# An antibody Fv against Torulaspora globosa defective in cullin neddylation protein

The antibody covers a largely helical surface of this protein, where acidic and basic side chains lie among hydrophobic ones. All structures and binding effects here are computed, and none has been checked by experiment.

Target sequence: MEVTYPEELLALYDRYANKELDRIDIDGLIRLIRDLEYKLEDLVTISLAKIMHCSKLAEGISKDTFLSTWYMQGCSTIAQMRHVLEDLDIRLQTDLDYLAEIYKYAFDLAVDSNTRNLDLDTAIEYWRLFFQPQYSVHVDEKLMSSWLRFLRESGKQNVTRDTWQMLLEFFKRFPSLEAVKENYNEEDAWPYIIDEFYEYLQVESLI

Starting antibody: VH: QVQLQQPGAELVKPGASVKLSCKASGYTFTDYYIHWVKQRPGHGLEWIGEINPKDGITNYNEKIQKKATLTADKSSSTAFMQLSSLTSEDSAVYYCARETSGNALDVWGAGTTVTVSS VL: DILLTQSPAILSVSPGERVSFSCRASQSVFLLLHWYQQRTNGSPRLLIKYASVRVSGIPSRFSGSGSGTDFTLSINSVESEDIANYYCQQDNSRPLTFGSGTKLEIK

The two are predicted to dock like this:
Amino acid sequence: MEVTYPEELLALYDRYANKELDRIDIDGLIRLIRDLEYKLEDLVTISLAKIMHCSKLAEGISKDTFLSTWYMQGCSTIAQMRHVLEDLDIRLQTDLDYLAEIYKYAFDLAVDSNTRNLDLDTAIEYWRLFFQPQYSVHVDEKLMSSWLRFLRESGKQNVTRDTWQMLLEFFKRFPSLEAVKENYNEEDAWPYIIDEFYEYLQVESLI
Amino acid sequence: QVQLQQPGAELVKPGASVKLSCKASGYTFTDYYIHWVKQRPGHGLEWIGEINPKDGITNYNEKIQKKATLTADKSSSTAFMQLSSLTSEDSAVYYCARETSGNALDVWGAGTTVTVSS
Amino acid sequence: DILLTQSPAILSVSPGERVSFSCRASQSVFLLLHWYQQRTNGSPRLLIKYASVRVSGIPSRFSGSGSGTDFTLSINSVESEDIANYYCQQDNSRPLTFGSGTKLEIK
Repeated sequence: MEVTYPEELLALYDRYANKELDRIDIDGLIRLIRDLEYKLEDLVTISLAKIMHCSKLAEGISKDTFLSTWYMQGCSTIAQMRHVLEDLDIRLQTDLDYLAEIYKYAFDLAVDSNTRNLDLDTAIEYWRLFFQPQYSVHVDEKLMSSWLRFLRESGKQNVTRDTWQMLLEFFKRFPSLEAVKENYNEEDAWPYIIDEFYEYLQVESLI
Repeated sequence: QVQLQQPGAELVKPGASVKLSCKASGYTFTDYYIHWVKQRPGHGLEWIGEINPKDGITNYNEKIQKKATLTADKSSSTAFMQLSSLTSEDSAVYYCARETSGNALDVWGAGTTVTVSS
Repeated sequence: DILLTQSPAILSVSPGERVSFSCRASQSVFLLLHWYQQRTNGSPRLLIKYASVRVSGIPSRFSGSGSGTDFTLSINSVESEDIANYYCQQDNSRPLTFGSGTKLEIK
């Protein structure tokens, strides 16, 4: 064998692997998250999926990917893996570029390969996770609720990649209704839906 | 072949207790949680609780009156649910089910029909 | 507790028709939503796990979709053996909860 993995790490793989497929499927991923003492609603679980190179939750993780990932992190136990996630969670709170990286990845993880758009309800759930006060980009609740109300009232069913990525840039520059009122310039290069949202805020006397 | 075997029926008197069994076969009993689910006619499915057979740790539905005590016997690969102080509202079909790693219930017993009659 | 609301309560269709079952959660359950079939006098049978993952041995005419709060189970060409009650179930939080069910009938 070119690489000898620790027996403890091999035992963890066996705990999470589907025995028939010899890979970690979505059942195994959920068990791992719960053994790490996290919930699927914890943002850092998206970081976990990314370090394990998960392309789609339904496809899961190959044996080689699981073993090489954790071996390269120096992890052979759940406690060591949890420590890595604690560090990644700190980065989500303190490192704007890291949060942006995970935000971009979340779209790719959740998007339907056929339509290339993200279901609006899924997008709303992720936005509520990403833009919480404890993370690197935090958005005033009045602004967030206005955005969500705007989308639902407009009848949108899906979110494009461009809208997804530009919304992060919008919230970084305008984290509040006051910031939008004072600094938004319609001549800047925003997607049309962002200009429509600005007009919505004016019509509703929110700015 | 993964199976959970339950007795078909139990007839009991009001105020009594009954102990329902769920015998597992075809897999490693201690690797999977066992859940118990109640179904009254016209009321759908109601989760009662779960037990980890490896260590006996339980979790119960706190939103309903606690009537159940869950236990497991590793040597016989059997999970048990004791129902106490039975009333007519406890007349139902009671299922045991095995979870996958993610709490989907992939194997169900045939259910035990408990009838509480005076 | 997470309330799962299924609609409609009864679906009546002809053989070969496409049918869809709706399940709405009172709060997000992400993808932690499962679908069961229960035939008359039978026990529940897991069909779809994690909103869209068909369980091994389930016919390909069954599919699931959705995330968050709105979920759909579909049968693309109903067969007579599909007459049953269909339940959704969430496992995002305890207690585990089930929807009230949708009964599928054949006209």

Numbering runs sequentially along each chain. Antibody residues always carry VH or VL, and all others belong to the target. Each mutant is built on and compared with the baseline, the best design so far.

## VL Asn92→Asp

Computed binding goes up with VL Asn92→Asp, which joins the baseline. The CDR-L3 asparagine only grazes Glu41, and the aspartate puts a like charge beside it, hardly a reason for a gain. The benefit may be indirect, since VL Phe30 now also packs against Leu40 and Tyr126.

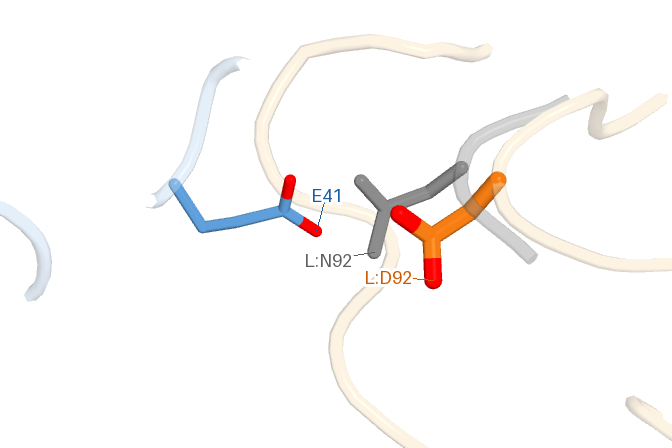
VL Asn92→Asp beside Glu41, with the old side chain gray, the new one orange and target residues blue. Here and below, any dashes link polar atoms that lie close in one sampled model; some don't hold up in repeat predictions, and the text doesn't count them.

## VL Leu32→Trp and VL Tyr50→Trp

Together, VL Leu32→Trp and VL Tyr50→Trp are predicted to destabilize the complex severely. In the baseline, VL Leu32 (CDR-L1) rests on Leu40, while VL Tyr50 (CDR-L2) covers Ile26, Asp27 and Ile30 and hydrogen-bonds to Asp27. The mutant cannot be placed reliably, perhaps because the indole rings crowd the interface.

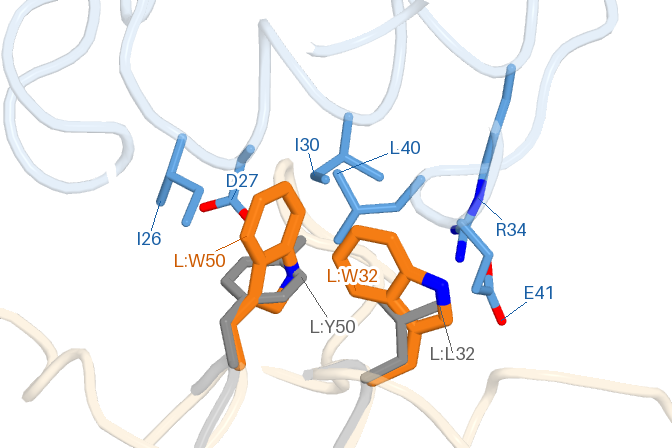
VL Leu32→Trp and VL Tyr50→Trp laid onto the baseline pose near Ile26, Asp27, Ile30 and Leu40.

## VH Thr100→Ile

With VH Thr100→Ile in CDR-H3, computed binding drops sharply. Both side chains pack against Asp27, but only threonine can hydrogen-bond to it. Replacing a carboxylate's polar partner with hydrocarbon is the likely cost.

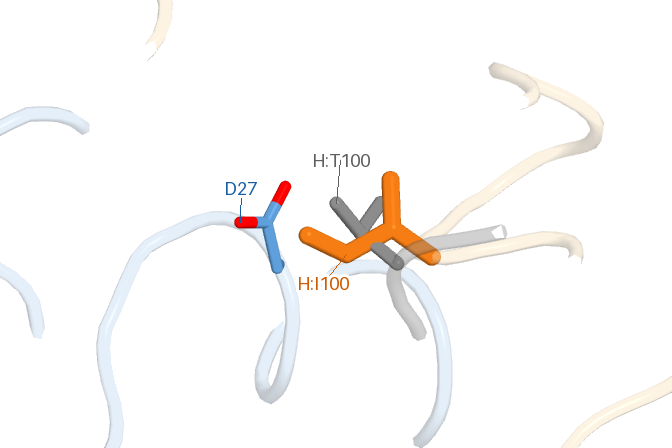
VH Thr100→Ile beside Asp27.

## VL Phe30→Met and VL Asp92→Gly

Combining VL Phe30→Met with VL Asp92→Gly sends computed binding far down. The CDR-L1 phenyl ring spans Leu40, Glu41, Glu125, Tyr126 and Leu129, whereas methionine keeps only Glu41. Glycine makes no lasting contact, and framework VL Ser67 loses its hydrogen bond to the Thr122 backbone. Lost packing is a plausible cause, though either change could contribute.

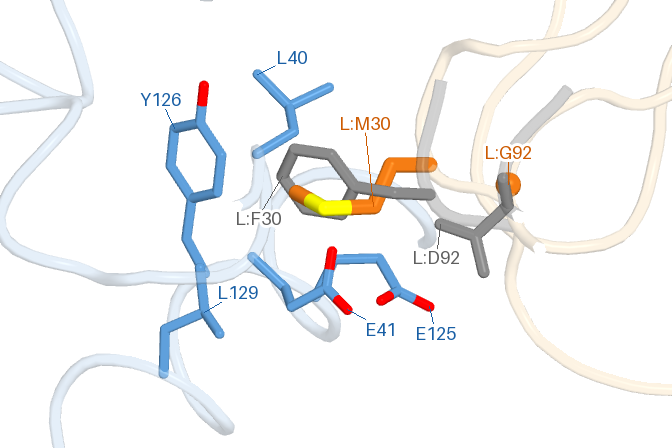
VL Phe30→Met and VL Asp92→Gly with Leu40, Glu41, Glu125, Tyr126 and Leu129.

## VH Ser101→Pro and VL Leu31→Asp

The pair VH Ser101→Pro and VL Leu31→Asp is predicted to destabilize the complex greatly. The CDR-H3 serine packs against Asp27 and Arg31, hydrogen-bonding to the latter, and the CDR-L1 leucine touches Leu40. No trustworthy arrangement emerges for the mutant. Proline may distort its loop, and aspartate is a poor match for a hydrophobic neighbor.

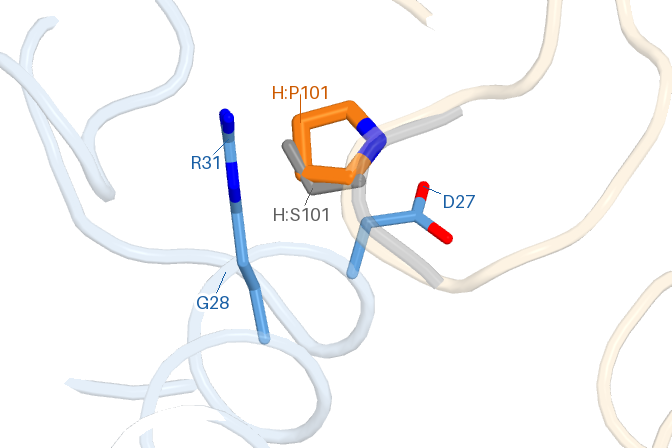
VH Ser101→Pro laid onto the baseline pose near Asp27, Gly28 and Arg31.

## VL Leu32→Lys

On its own, VL Leu32→Lys makes computed binding fall steeply. Lysine trades packing on Leu40 for a salt bridge with Glu41. Meanwhile, VL Asp91 loses its salt bridge to Arg34 and VL Ser67 its hydrogen bond to Thr122, although VH Ser101 gains hydrogen bonds. The new ion pair apparently cannot repay the lost hydrophobic fit and the disturbance around it.

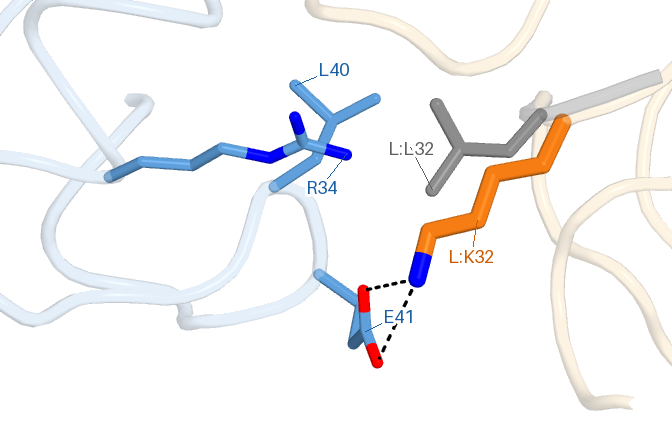
VL Leu32→Lys among Arg34, Leu40 and Glu41.

## VH Ser101→Arg and VL Leu31→Ile

VH Ser101→Arg with VL Leu31→Ile is predicted to stabilize the complex, and both are carried forward. Isoleucine preserves the contact with Leu40. Arginine still packs on Asp27, but gives up serine's contacts with Arg31 and approaches the similarly charged Lys19. An unfavorable approach of VH Lys54 to Arg15 disappears, which may help, but neither change can be credited alone.

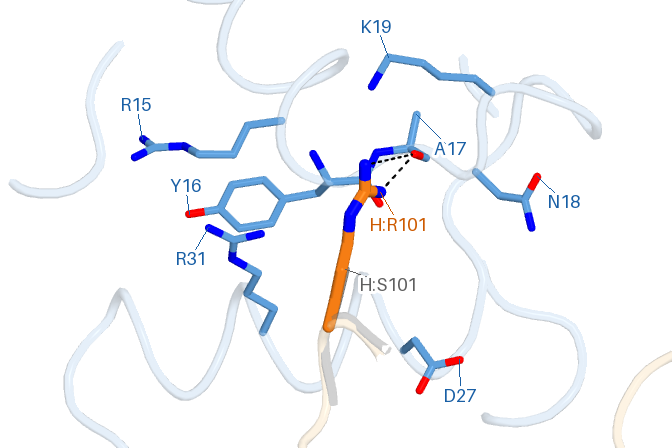
VH Ser101→Arg near Arg15, Lys19, Asp27 and Arg31.

## VH Gly102→Tyr, VH Asn103→Asp, VL Ile31→Lys and VL Tyr50→Ser

When VH Gly102→Tyr, VH Asn103→Asp, VL Ile31→Lys and VL Tyr50→Ser are combined, computed binding goes down heavily. In the baseline, the CDR-H3 glycine hydrogen-bonds to Arg34 through its backbone, and the asparagine packs against that same arginine. The mutant's position is too uncertain to read contacts from. Added bulk in CDR-H3, charge beside Leu40 and loss of the ring over Ile26 and Ile30 are all possible causes.

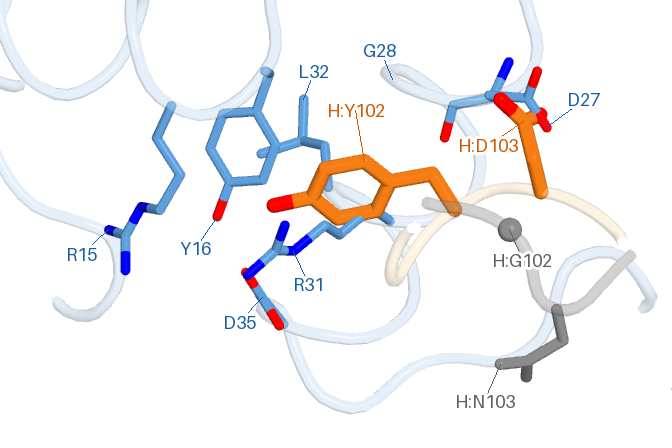
VH Gly102→Tyr and VH Asn103→Asp laid onto the baseline pose near Asp27, Arg31 and Asp35.

## VH Asn52→Asp

VH Asn52→Asp leaves computed binding about level and is not kept. Neither side chain at this CDR-H2 position holds a contact with the target, so the added charge presumably has little to act on.

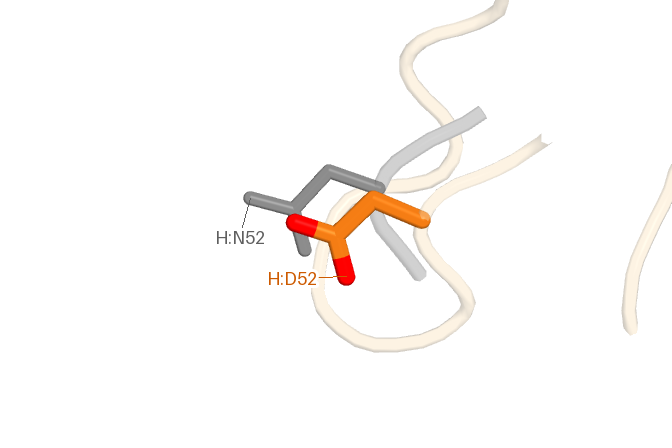
VH Asn52→Asp, with no target residue close enough to draw.

## VL Ser28→Pro and VL Asp92→Glu

Introducing VL Ser28→Pro and VL Asp92→Glu is predicted to destabilize the complex. Proline in CDR-L1 cannot reproduce serine's hydrogen bond to Glu125 and merely brushes it, while glutamate keeps a like charge near Glu41. Hydrogen bonds from VL Ser67 to Thr122 and from the VH Asp31 backbone to Arg31 also vanish. These polar losses may explain the decline.

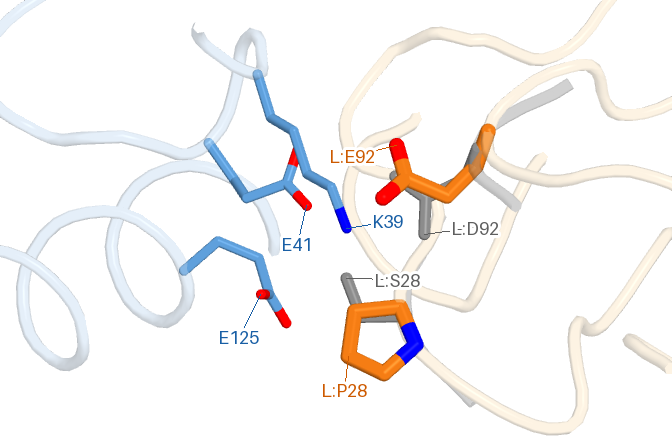
VL Ser28→Pro and VL Asp92→Glu with Lys39, Glu41 and Glu125.

## VL Phe30→Leu

Computed binding goes down with VL Phe30→Leu. Leucine retains Leu40 and Glu125 and picks up Glu41, but no longer reaches Tyr126. The VH Asp31 backbone also releases Arg31. As the methionine mutant hinted, this patch seems to suit a broad aromatic ring.

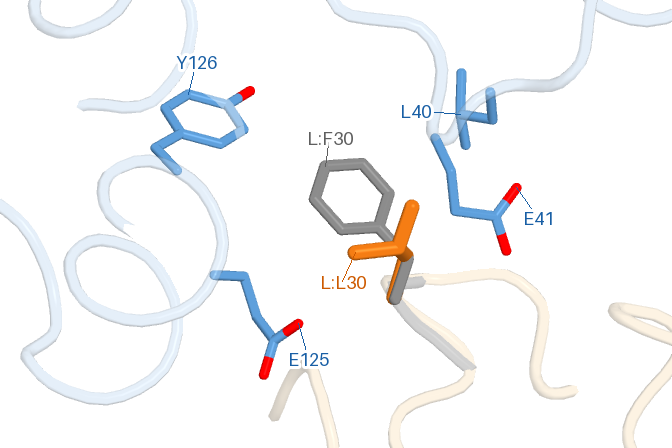
VL Phe30→Leu against Leu40, Glu41, Glu125 and Tyr126.

## VH Arg101→Asn

After VH Arg101→Asn, computed binding is essentially unchanged, so arginine stays. Asparagine keeps the packing on Asp27, adds Arg31, hydrogen-bonds to the Tyr16 backbone and removes the like charge near Lys19. The tie suggests that this position does not need a positive charge.

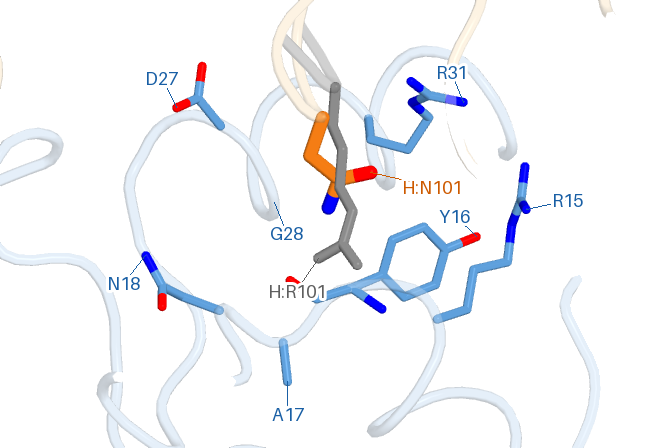
VH Arg101→Asn near Tyr16, Asp27 and Arg31.

## VH Tyr33→Asn, VH Asn103→Arg, VL Val53→Leu and VL Arg54→Ser

With VH Tyr33→Asn, VH Asn103→Arg, VL Val53→Leu and VL Arg54→Ser, computed binding goes up, and all four enter the baseline. In CDR-L2, leucine keeps valine's contact with Ile26 and extends to Ala58. VH position 33 (CDR-H1) and VL position 54 (CDR-L2) have no stable target contact before or after.

The new arginine replaces packing on Arg34 with a like-charge approach. VL Lys49 stops packing on Asp27, and the VH Asp31 backbone loses its bond to Arg31. Wider hydrophobic coverage may outweigh these costs, but no mutant isolates it.

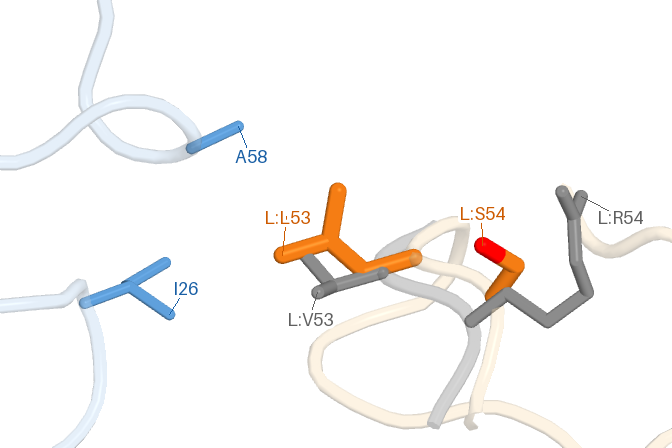
VL Val53→Leu and VL Arg54→Ser with Ile26 and Ala58.

## VL Ser52→Thr

VL Ser52→Thr makes no appreciable difference to computed binding, and serine is retained. Neither residue at this CDR-L2 position engages the target consistently, so the extra methyl group probably finds no partner.

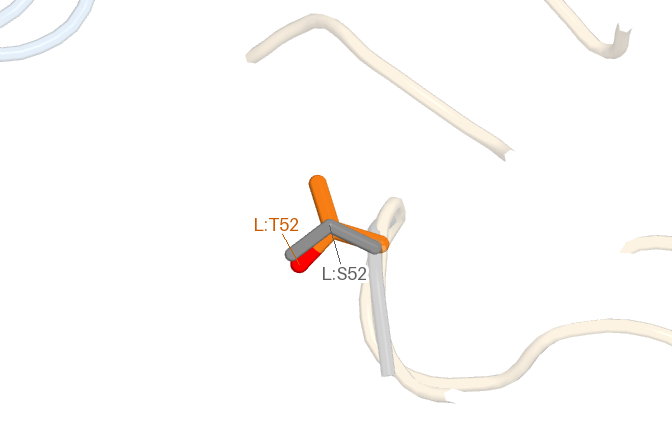
VL Ser52→Thr, with no target residue within drawing range.

## The resulting antibody

The best design carries VH Tyr33→Asn, VH Ser101→Arg, VH Asn103→Arg, VL Leu31→Ile, VL Val53→Leu, VL Arg54→Ser and VL Asn92→Asp. Its predicted binding is far stronger than the starting antibody's, and its interface is modeled with confidence.

Final antibody: VH: QVQLQQPGAELVKPGASVKLSCKASGYTFTDYNIHWVKQRPGHGLEWIGEINPKDGITNYNEKIQKKATLTADKSSSTAFMQLSSLTSEDSAVYYCARETRGRALDVWGAGTTVTVSS VL: DILLTQSPAILSVSPGERVSFSCRASQSVFILLHWYQQRTNGSPRLLIKYASLSVSGIPSRFSGSGSGTDFTLSINSVESEDIANYYCQQDDSRPLTFGSGTKLEIK

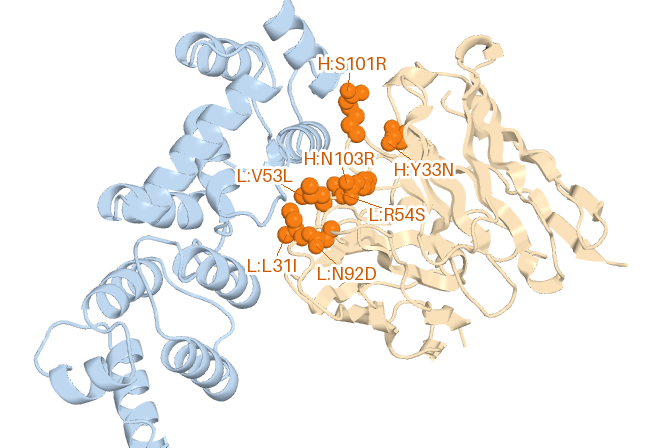
The final complex, with the target pale blue, the antibody pale orange and changed side chains as orange spheres.

## What this target wants

The predictions favor hydrophobic cover for Leu40, supplied by aliphatic side chains at VL 31 and 32 and by VL Phe30, whose ring also reaches Tyr126. VL Tyr50 covers Ile26 and Ile30, with VL Leu53 extending that contact to Ala58.

They also favor polar partners for the target's charges. Asp27 takes hydrogen bonds from VH Thr100 and VL Tyr50 and a salt bridge from framework VL Lys49. Arg34 pairs with VL Asp91, Glu125 with VL Ser28, and Lys19 with VH Asp31. VH 101 accepts arginine or asparagine.

The models argue against removing the hydroxyl at VH 100, replacing the ring at VL 30 or putting lysine at VL 32. Combinations that replace VL Tyr50, charge VL 31 or introduce proline also fare poorly, though the individual causes are unresolved. Charge pairing alone is an unreliable guide here: a new salt bridge can accompany a large predicted loss, and neighboring like charges a predicted gain.